Mutating a minibinder against a MarR family regulator

The target was a MarR family winged helix-turn-helix transcriptional regulator.

Target sequence: MREPESAEPDYWTFVDHAVRSVSETLPEVDPDAMRLVMTLHRATDLLSYDLHARLGEIKLNESAQLSSTGLRLLLVLSASGPLELRRVAALSGMSRAAVSAAIENLASNGLVGKEPSREDRRTVLLRLTPEGQKTFARCFASYNAGEQHWAATLTADERSQLIGLLTKLMQTKDVQRRA

Starting binder sequence: SSYSSFNMSPEERKKFYDFLEKELEELQKRYDDYKKEIEDHGLYGDPNLQALLSNLETRMFLVRFVMAQLQ

A model of the two together, with the target as the first chain:
Amino acid sequence: MREPESAEPDYWTFVDHAVRSVSETLPEVDPDAMRLVMTLHRATDLLSYDLHARLGEIKLNESAQLSSTGLRLLLVLSASGPLELRRVAALSGMSRAAVSAAIENLASNGLVGKEPSREDRRTVLLRLTPEGQKTFARCFASYNAGEQHWAATLTADERSQLIGLLTKLMQTKDVQRRA
Amino acid sequence: SSYSSFNMSPEERKKFYDFLEKELEELQKRYDDYKKEIEDHGLYGDPNLQALLSNLETRMFLVRFVMAQLQ
């Protein structure tokens, strides 16, 4: 059966046109590589935006909401804390200044506490407070419900295949952080 | 690029342009929402948020590029 030409335009209409137009202008462009990268970016954009929107629906208290960055820092501290700021920056991939600003925000909301290190009292360790732990658990459950919604579009076998392909893609580029 | 315009009927071109306008509006909204989050929380040094903004800027540029060809 032939596909109707009168189909409504969609994202793939845009991708096809963009790839064709760039390839005609710049003949050294690999159109299949461009299509692949555009597809990954689209998927990431839609997924990230939806998960951000779900976090925005969660109130920390009467006047505050958790950012996606905040949730990531709560995750790092839940999994690996207590930690000094330098370690949080290394694990999150953020600058120390950005981590410090985000931590001050979390601390001002009662979610993160500071304590001196027992090994070196001049070193400050960051830790989740009891309220921080409760907030993390609640927010992550909501975030994971969003992840489940997106994953449900794929069968279990399709999820495994996609993970394998993405893993392979990342391994061809040795993107290691410097020690 | 003129080849693409020649292959579409005026009605198909209008539908495609309208789709692209909607896409651009959605991209702009996501961009503005991330910028507001960065500003509200002081998250200027978060490389994940900066990468999301950069990717949206590139996509908005490409949408505008295609829209210009449909002019």

All structures were computed rather than measured, and each outcome reflects how a prediction model scored the interface.

The first design carried K15A/F16Y/D33A. Binder Lys15 had formed a salt bridge with target Glu8 and touched Pro9, Phe16 had lain against target Pro9, Thr13, Phe14 and His17, and Asp33 had hydrogen-bonded to target Tyr49. By the score, the result was far inferior to the start. The model could not place this binder reliably, and no single mutation could be blamed.

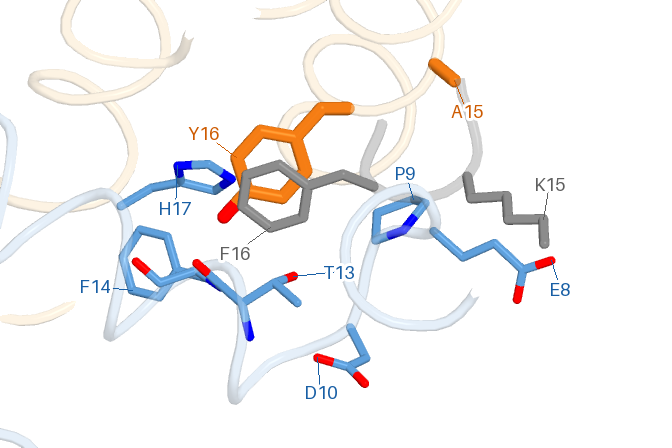
K15A and F16Y near target Glu8, Pro9, Phe14 and His17, with old side chains gray, new ones orange and target residues blue. Throughout, dashed lines are the polar contacts of just the one model drawn; the description keeps to bonds found in a majority of the models.

H41F replaced a binder histidine that rested on target Ser67. The score was essentially unchanged, so the start remained the working design. The phenylalanine kept that contact and also reached target Asn105, apparently to little benefit.

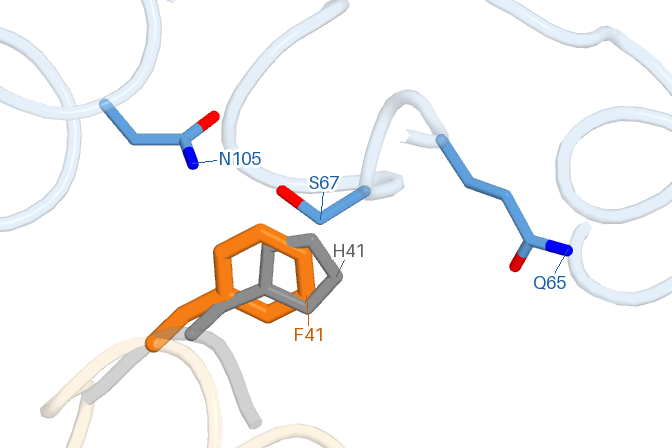
H41F beside target Gln65, Ser67 and Asn105.

F19D put a carboxylate in place of a binder ring that covered target Pro9, Asp10 and Tyr11. This design scored as far inferior and yielded no dependable binding arrangement. Lost packing was a likely cause, perhaps compounded by repulsion from target Asp10.

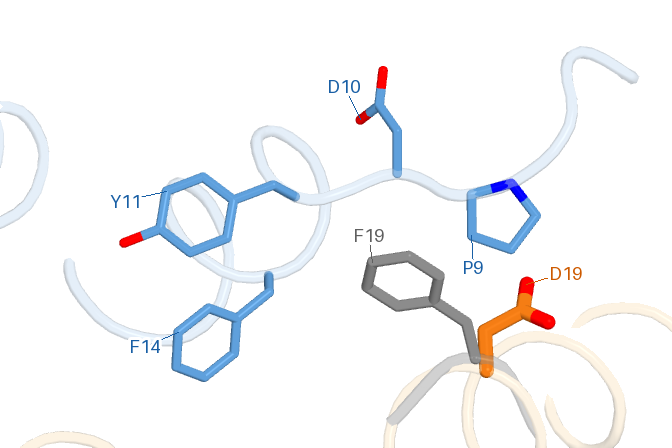
F19D laid onto the earlier design's pose, near target Pro9, Asp10 and Tyr11.

L43D changed a binder loop leucine that leaned on target Thr69. It was superior by the score and became the working design. The aspartate still touched Thr69 and made hydrogen bonds to it and to target Ser67, while binder His41 gained one to the backbone of target Gln65. A carboxylate can accept bonds from such hydroxyl side chains, which may have helped in this version of the binder.

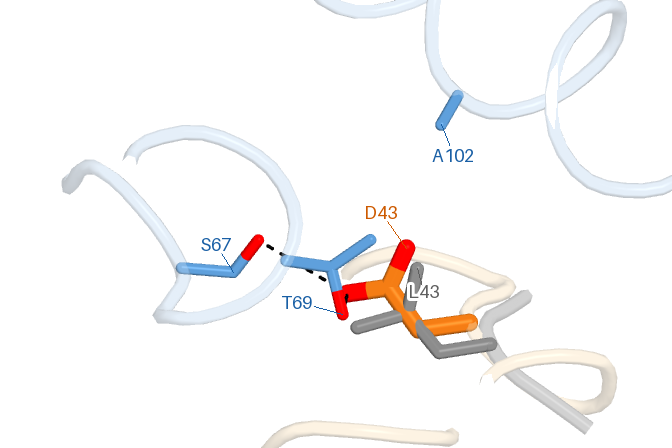
L43D beside target Ser67, Thr69 and Ala102.

L62W enlarged a residue in the binder's third helix that contacted target Phe14, Ala18 and Met38. The design was inferior by the score and was set aside. Tryptophan kept Phe14 and Ala18 and reached target Val22 and Met34, but lost Met38. The bulkier ring may have fitted this hydrophobic patch less well in that setting.

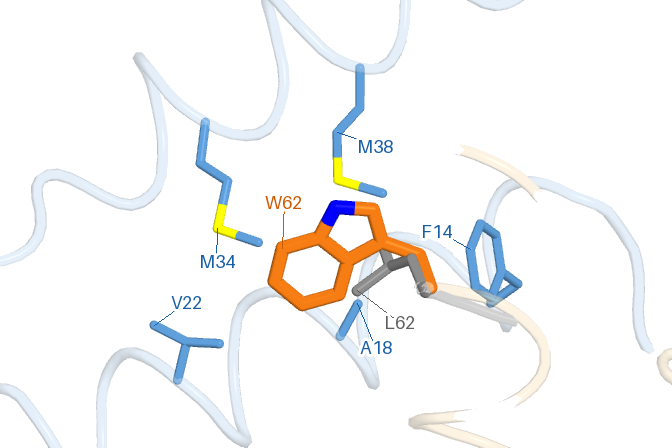
L62W among target Phe14, Ala18, Val22, Met34 and Met38.

E37D shortened a binder glutamate that hydrogen-bonded to target His52 and Ser68. It scored about level with the working design and was not kept. Aspartate touched His52 but made none of those bonds, suggesting that they contributed little.

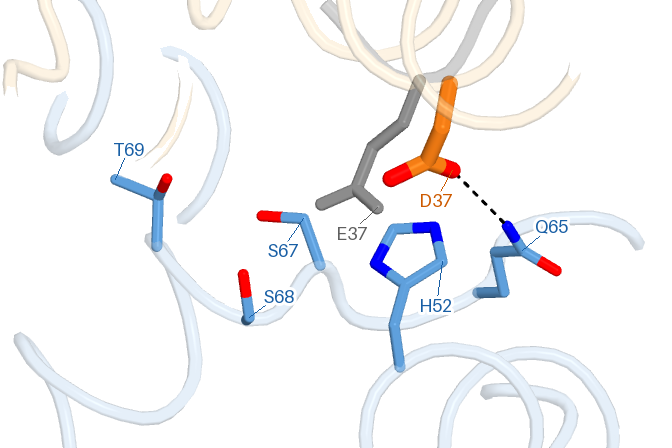
E37D near target His52 and Ser68.

F19N exchanged the binder ring lying on target Pro9, Asp10 and Tyr11 for a small neutral amide. The score marked it as far inferior. Asparagine made no lasting contact, binder Lys15 lost its hold on target Glu8 and Pro9, and binder Gln69 lost its bond to target Ser21. Since a neutral replacement also fared badly, the missing ring probably mattered more than aspartate's charge had.

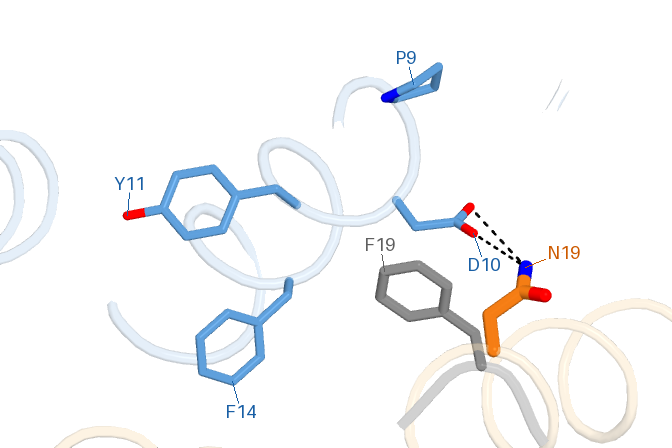
F19N near target Pro9, Asp10 and Tyr11.

The next design combined S4L/R59Q/L62W. Binder Ser4 had no regular partner, Arg59 lay against target His41, and Leu62 sat on target Phe14, Ala18 and Met38. The combination proved superior by the score, and all three mutations joined L43D in the working design. Leu4 met target His17, while Gln59 touched target His41 and Arg42 and hydrogen-bonded to Asp45. Trp62 now spanned target Phe14, Val22, Met34 and Met38. Removing a positive charge near target Arg42 may have helped, as may the added leucine packing. Because L62W alone had been inferior, the gain seemed to depend on one or both of its companions.

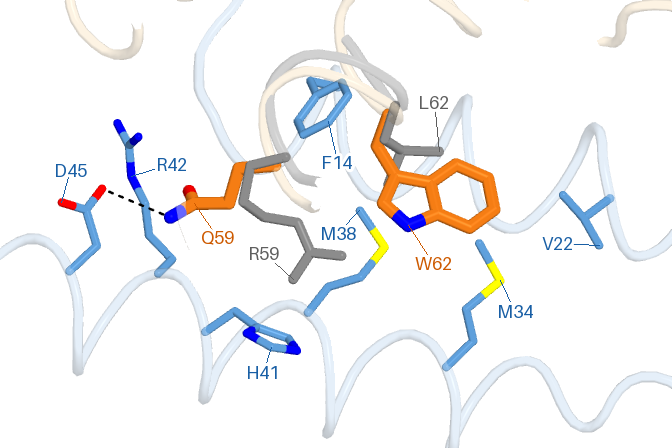
R59Q and L62W with target Phe14, Val22, Met34, Met38, His41, Arg42 and Asp45.

N55H altered a binder asparagine that nestled against target His41 and bonded to its backbone. This single mutation left the design far inferior by the score. Histidine kept the contact without the hydrogen bond, and binder Gln59 lost target His41 and Arg42. The larger ring probably disturbed a close polar fit.

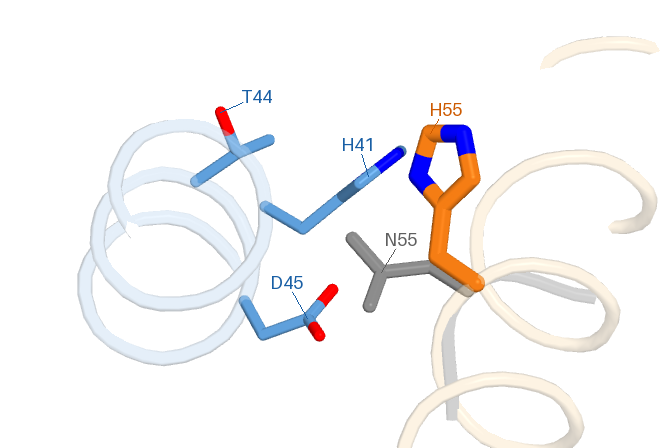
N55H beside target His41, Thr44 and Asp45.

F19Y/Y34L/D46G changed three separate sites. Binder Phe19 had covered target Pro9 through Tyr11, Tyr34 had engaged target Tyr49 and His52, and Asp46 had bonded to target Thr69 and paired with Arg72. The outcome was far inferior by the score. Tyr19 preserved the packing and added a bond to the backbone of target Tyr11, but Leu34 retained only His52, and Gly46 merely grazed Arg72. The losses at 34 and 46 were the likelier causes, though neither was tested alone.

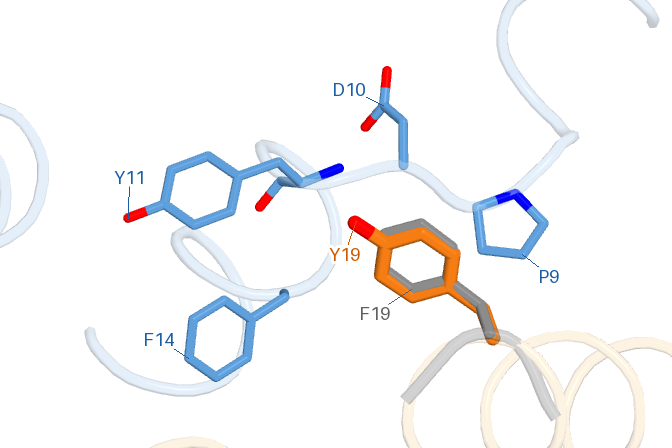
F19Y against target Pro9, Asp10 and Tyr11.

F6R placed a charge in the binder's first helix, where Phe6 by now had no consistent target contact. The score hardly moved, and the working design stood. Arginine found no partner either, as might be expected of a peripheral position.

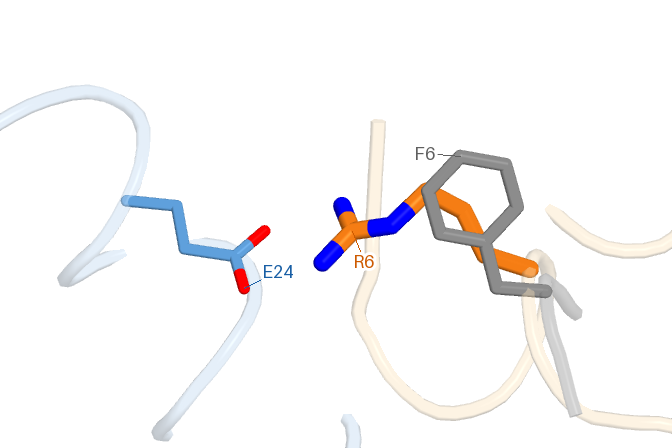
F6R with target Glu24.

Next came R30N/E37H/F65Y. Binder Arg30 had touched target Tyr49 and formed a salt bridge with Asp45, despite lying near the positive Arg42. Binder Glu37 had bonded to target His52 and Ser68, and Phe65 had rested on target Ser21 and Val22. By the score this design was far inferior. Asn30 kept only Tyr49, His37 bonded to His52, and Tyr65 added a bond to Ser21. Binder Gln59 also lost its bond to Asp45 and its contacts with target His41 and Arg42. Disruption around Asp45 was a plausible explanation, but the mutations could not be separated.

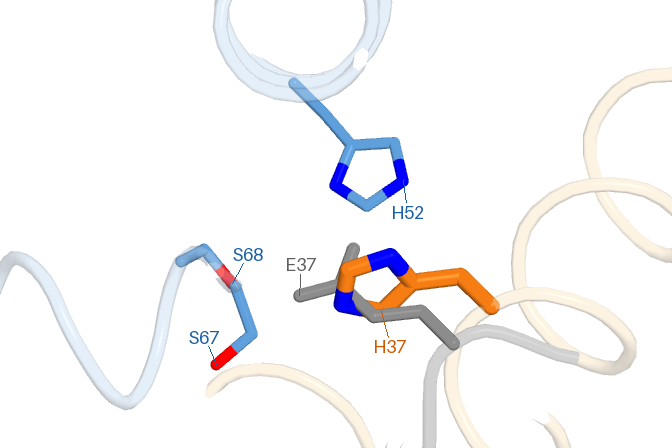
E37H near target His52, Ser67 and Ser68.

In N7L/L20I/E23Y, the binder gave up an unengaged Asn7, a Leu20 that touched target Phe14, and a Glu23 that paired with target Arg42. The design scored as inferior. Leu7 remained unengaged, Ile20 kept Phe14, and Tyr23 settled against target Tyr11 and Phe14. The new packing may not have repaid the lost salt bridge, although binder Lys29 also lost a bond to target Tyr49.

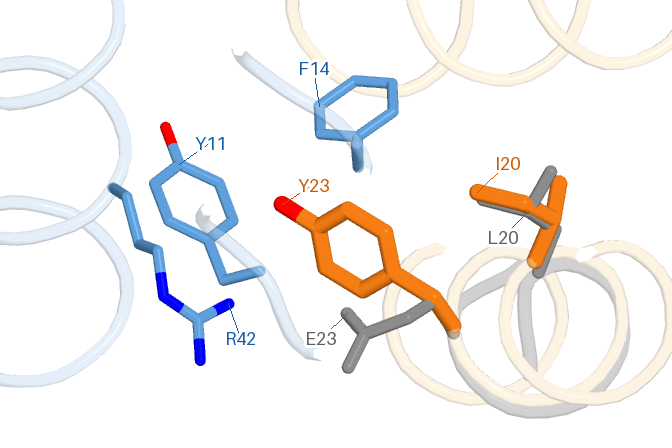
L20I and E23Y with target Tyr11, Phe14 and Arg42.

K15L/F16H/V66A involved binder residues facing the target's N-terminal region. Lys15 had contacted target Glu8 and Pro9, Phe16 had spanned Pro9, Thr13, Phe14 and His17, and Val66 had met Phe14, His17 and Ala18. Together they gave a far inferior score. Leu15 and His16 touched only Pro9, and Ala66 only Phe14. Thinner hydrophobic packing and the missing salt bridge to Glu8 could each have contributed.

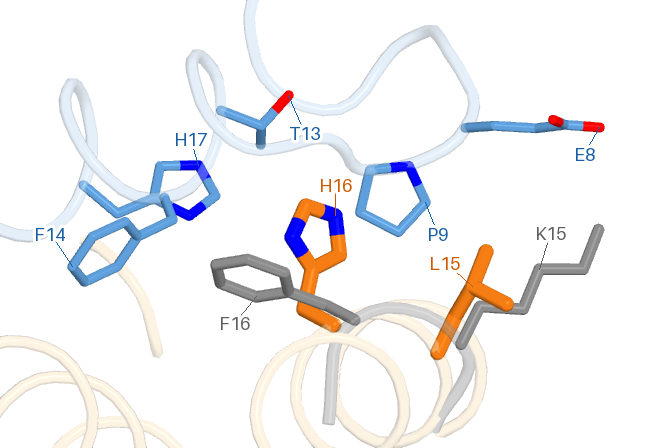
K15L and F16H near target Glu8, Pro9, Thr13, Phe14 and His17.

F19H/L52D/T58G replaced the binder ring on target Pro9 through Tyr11, a leucine on target Ser48, and a threonine that brushed target His41. It was far inferior by the score. His19 bonded to the backbone of target Asp10 but lost Tyr11, Asp52 only skimmed target Ser48 and His52, and Gly58 had no stable contact. Reduced packing was one possible reason, and the tendency of glycine and aspartate to destabilize helices was another.

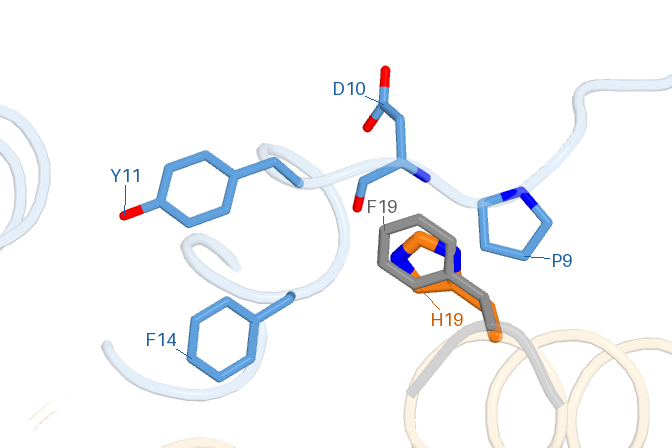
F19H near target Pro9, Asp10 and Tyr11.

D43L restored the original leucine where binder Asp43 bonded to target Ser67 and touched Thr69. The two designs were comparable by the score, so aspartate stayed. Leucine lay against target Thr69 and Ala102, while binder Glu37, His41 and Asp46 each lost a contact. The contacts did not explain the tie, and aspartate's earlier advantage apparently depended on the surrounding sequence.

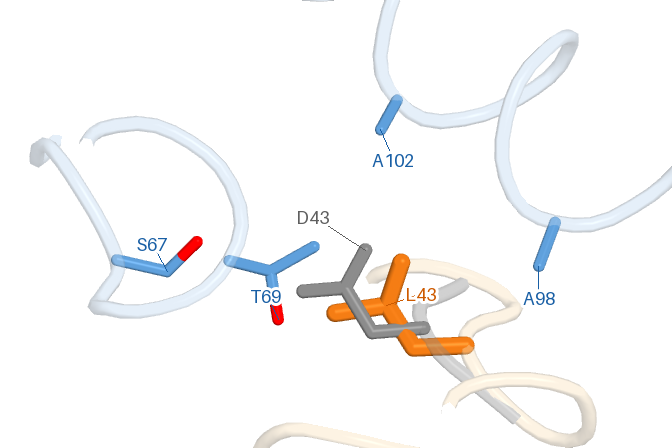
D43L beside target Ser67, Thr69 and Ala102.

The best design overall carried S4L/L43D/R59Q/L62W. It was far superior to the start by the score, and its interface was predicted with confidence.

Final binder sequence: SSYLSFNMSPEERKKFYDFLEKELEELQKRYDDYKKEIEDHGDYGDPNLQALLSNLETQMFWVRFVMAQLQ

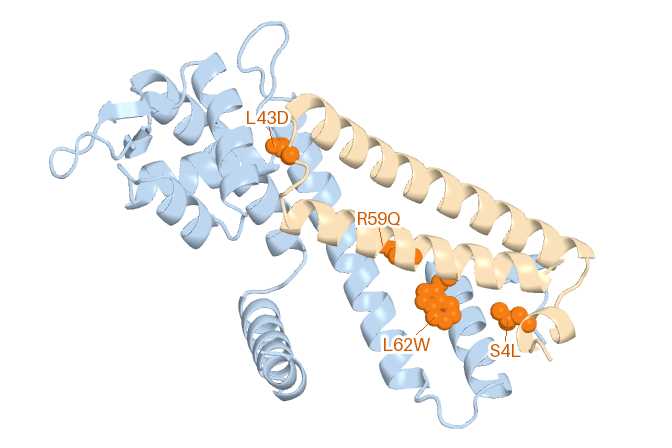
The final complex, with the target pale blue, the binder pale orange and the side chains of S4L/L43D/R59Q/L62W as orange spheres.

Against this target, the predictions favored hydrophobic cover of the N-terminal region beside a closely fitted polar patch. The clearest needs were a large aromatic ring at binder position 19, over target Pro9 through Tyr11, and a small amide at 55, bonded to the backbone of target His41. Evidence from combined mutations also supported keeping binder Phe16 and Val66 around target Phe14, Tyr34 on target Tyr49, and Leu52 on target Ser48. The same qualified support applied to the salt bridges from binder Lys15, Glu23, Arg30 and Asp46 to target Glu8, Arg42, Asp45 and Arg72, respectively.

Tryptophan at binder position 62 was favored only in the company of Leu4 and Gln59, and aspartate at 43 was helpful or neutral depending on the background. Binder positions 6, 37 and 41 tolerated the single mutations tried. The predictions argued against small polar residues at 19, histidine at 55, and combinations that stripped away packing or salt bridges, even when they added hydrogen bonds elsewhere.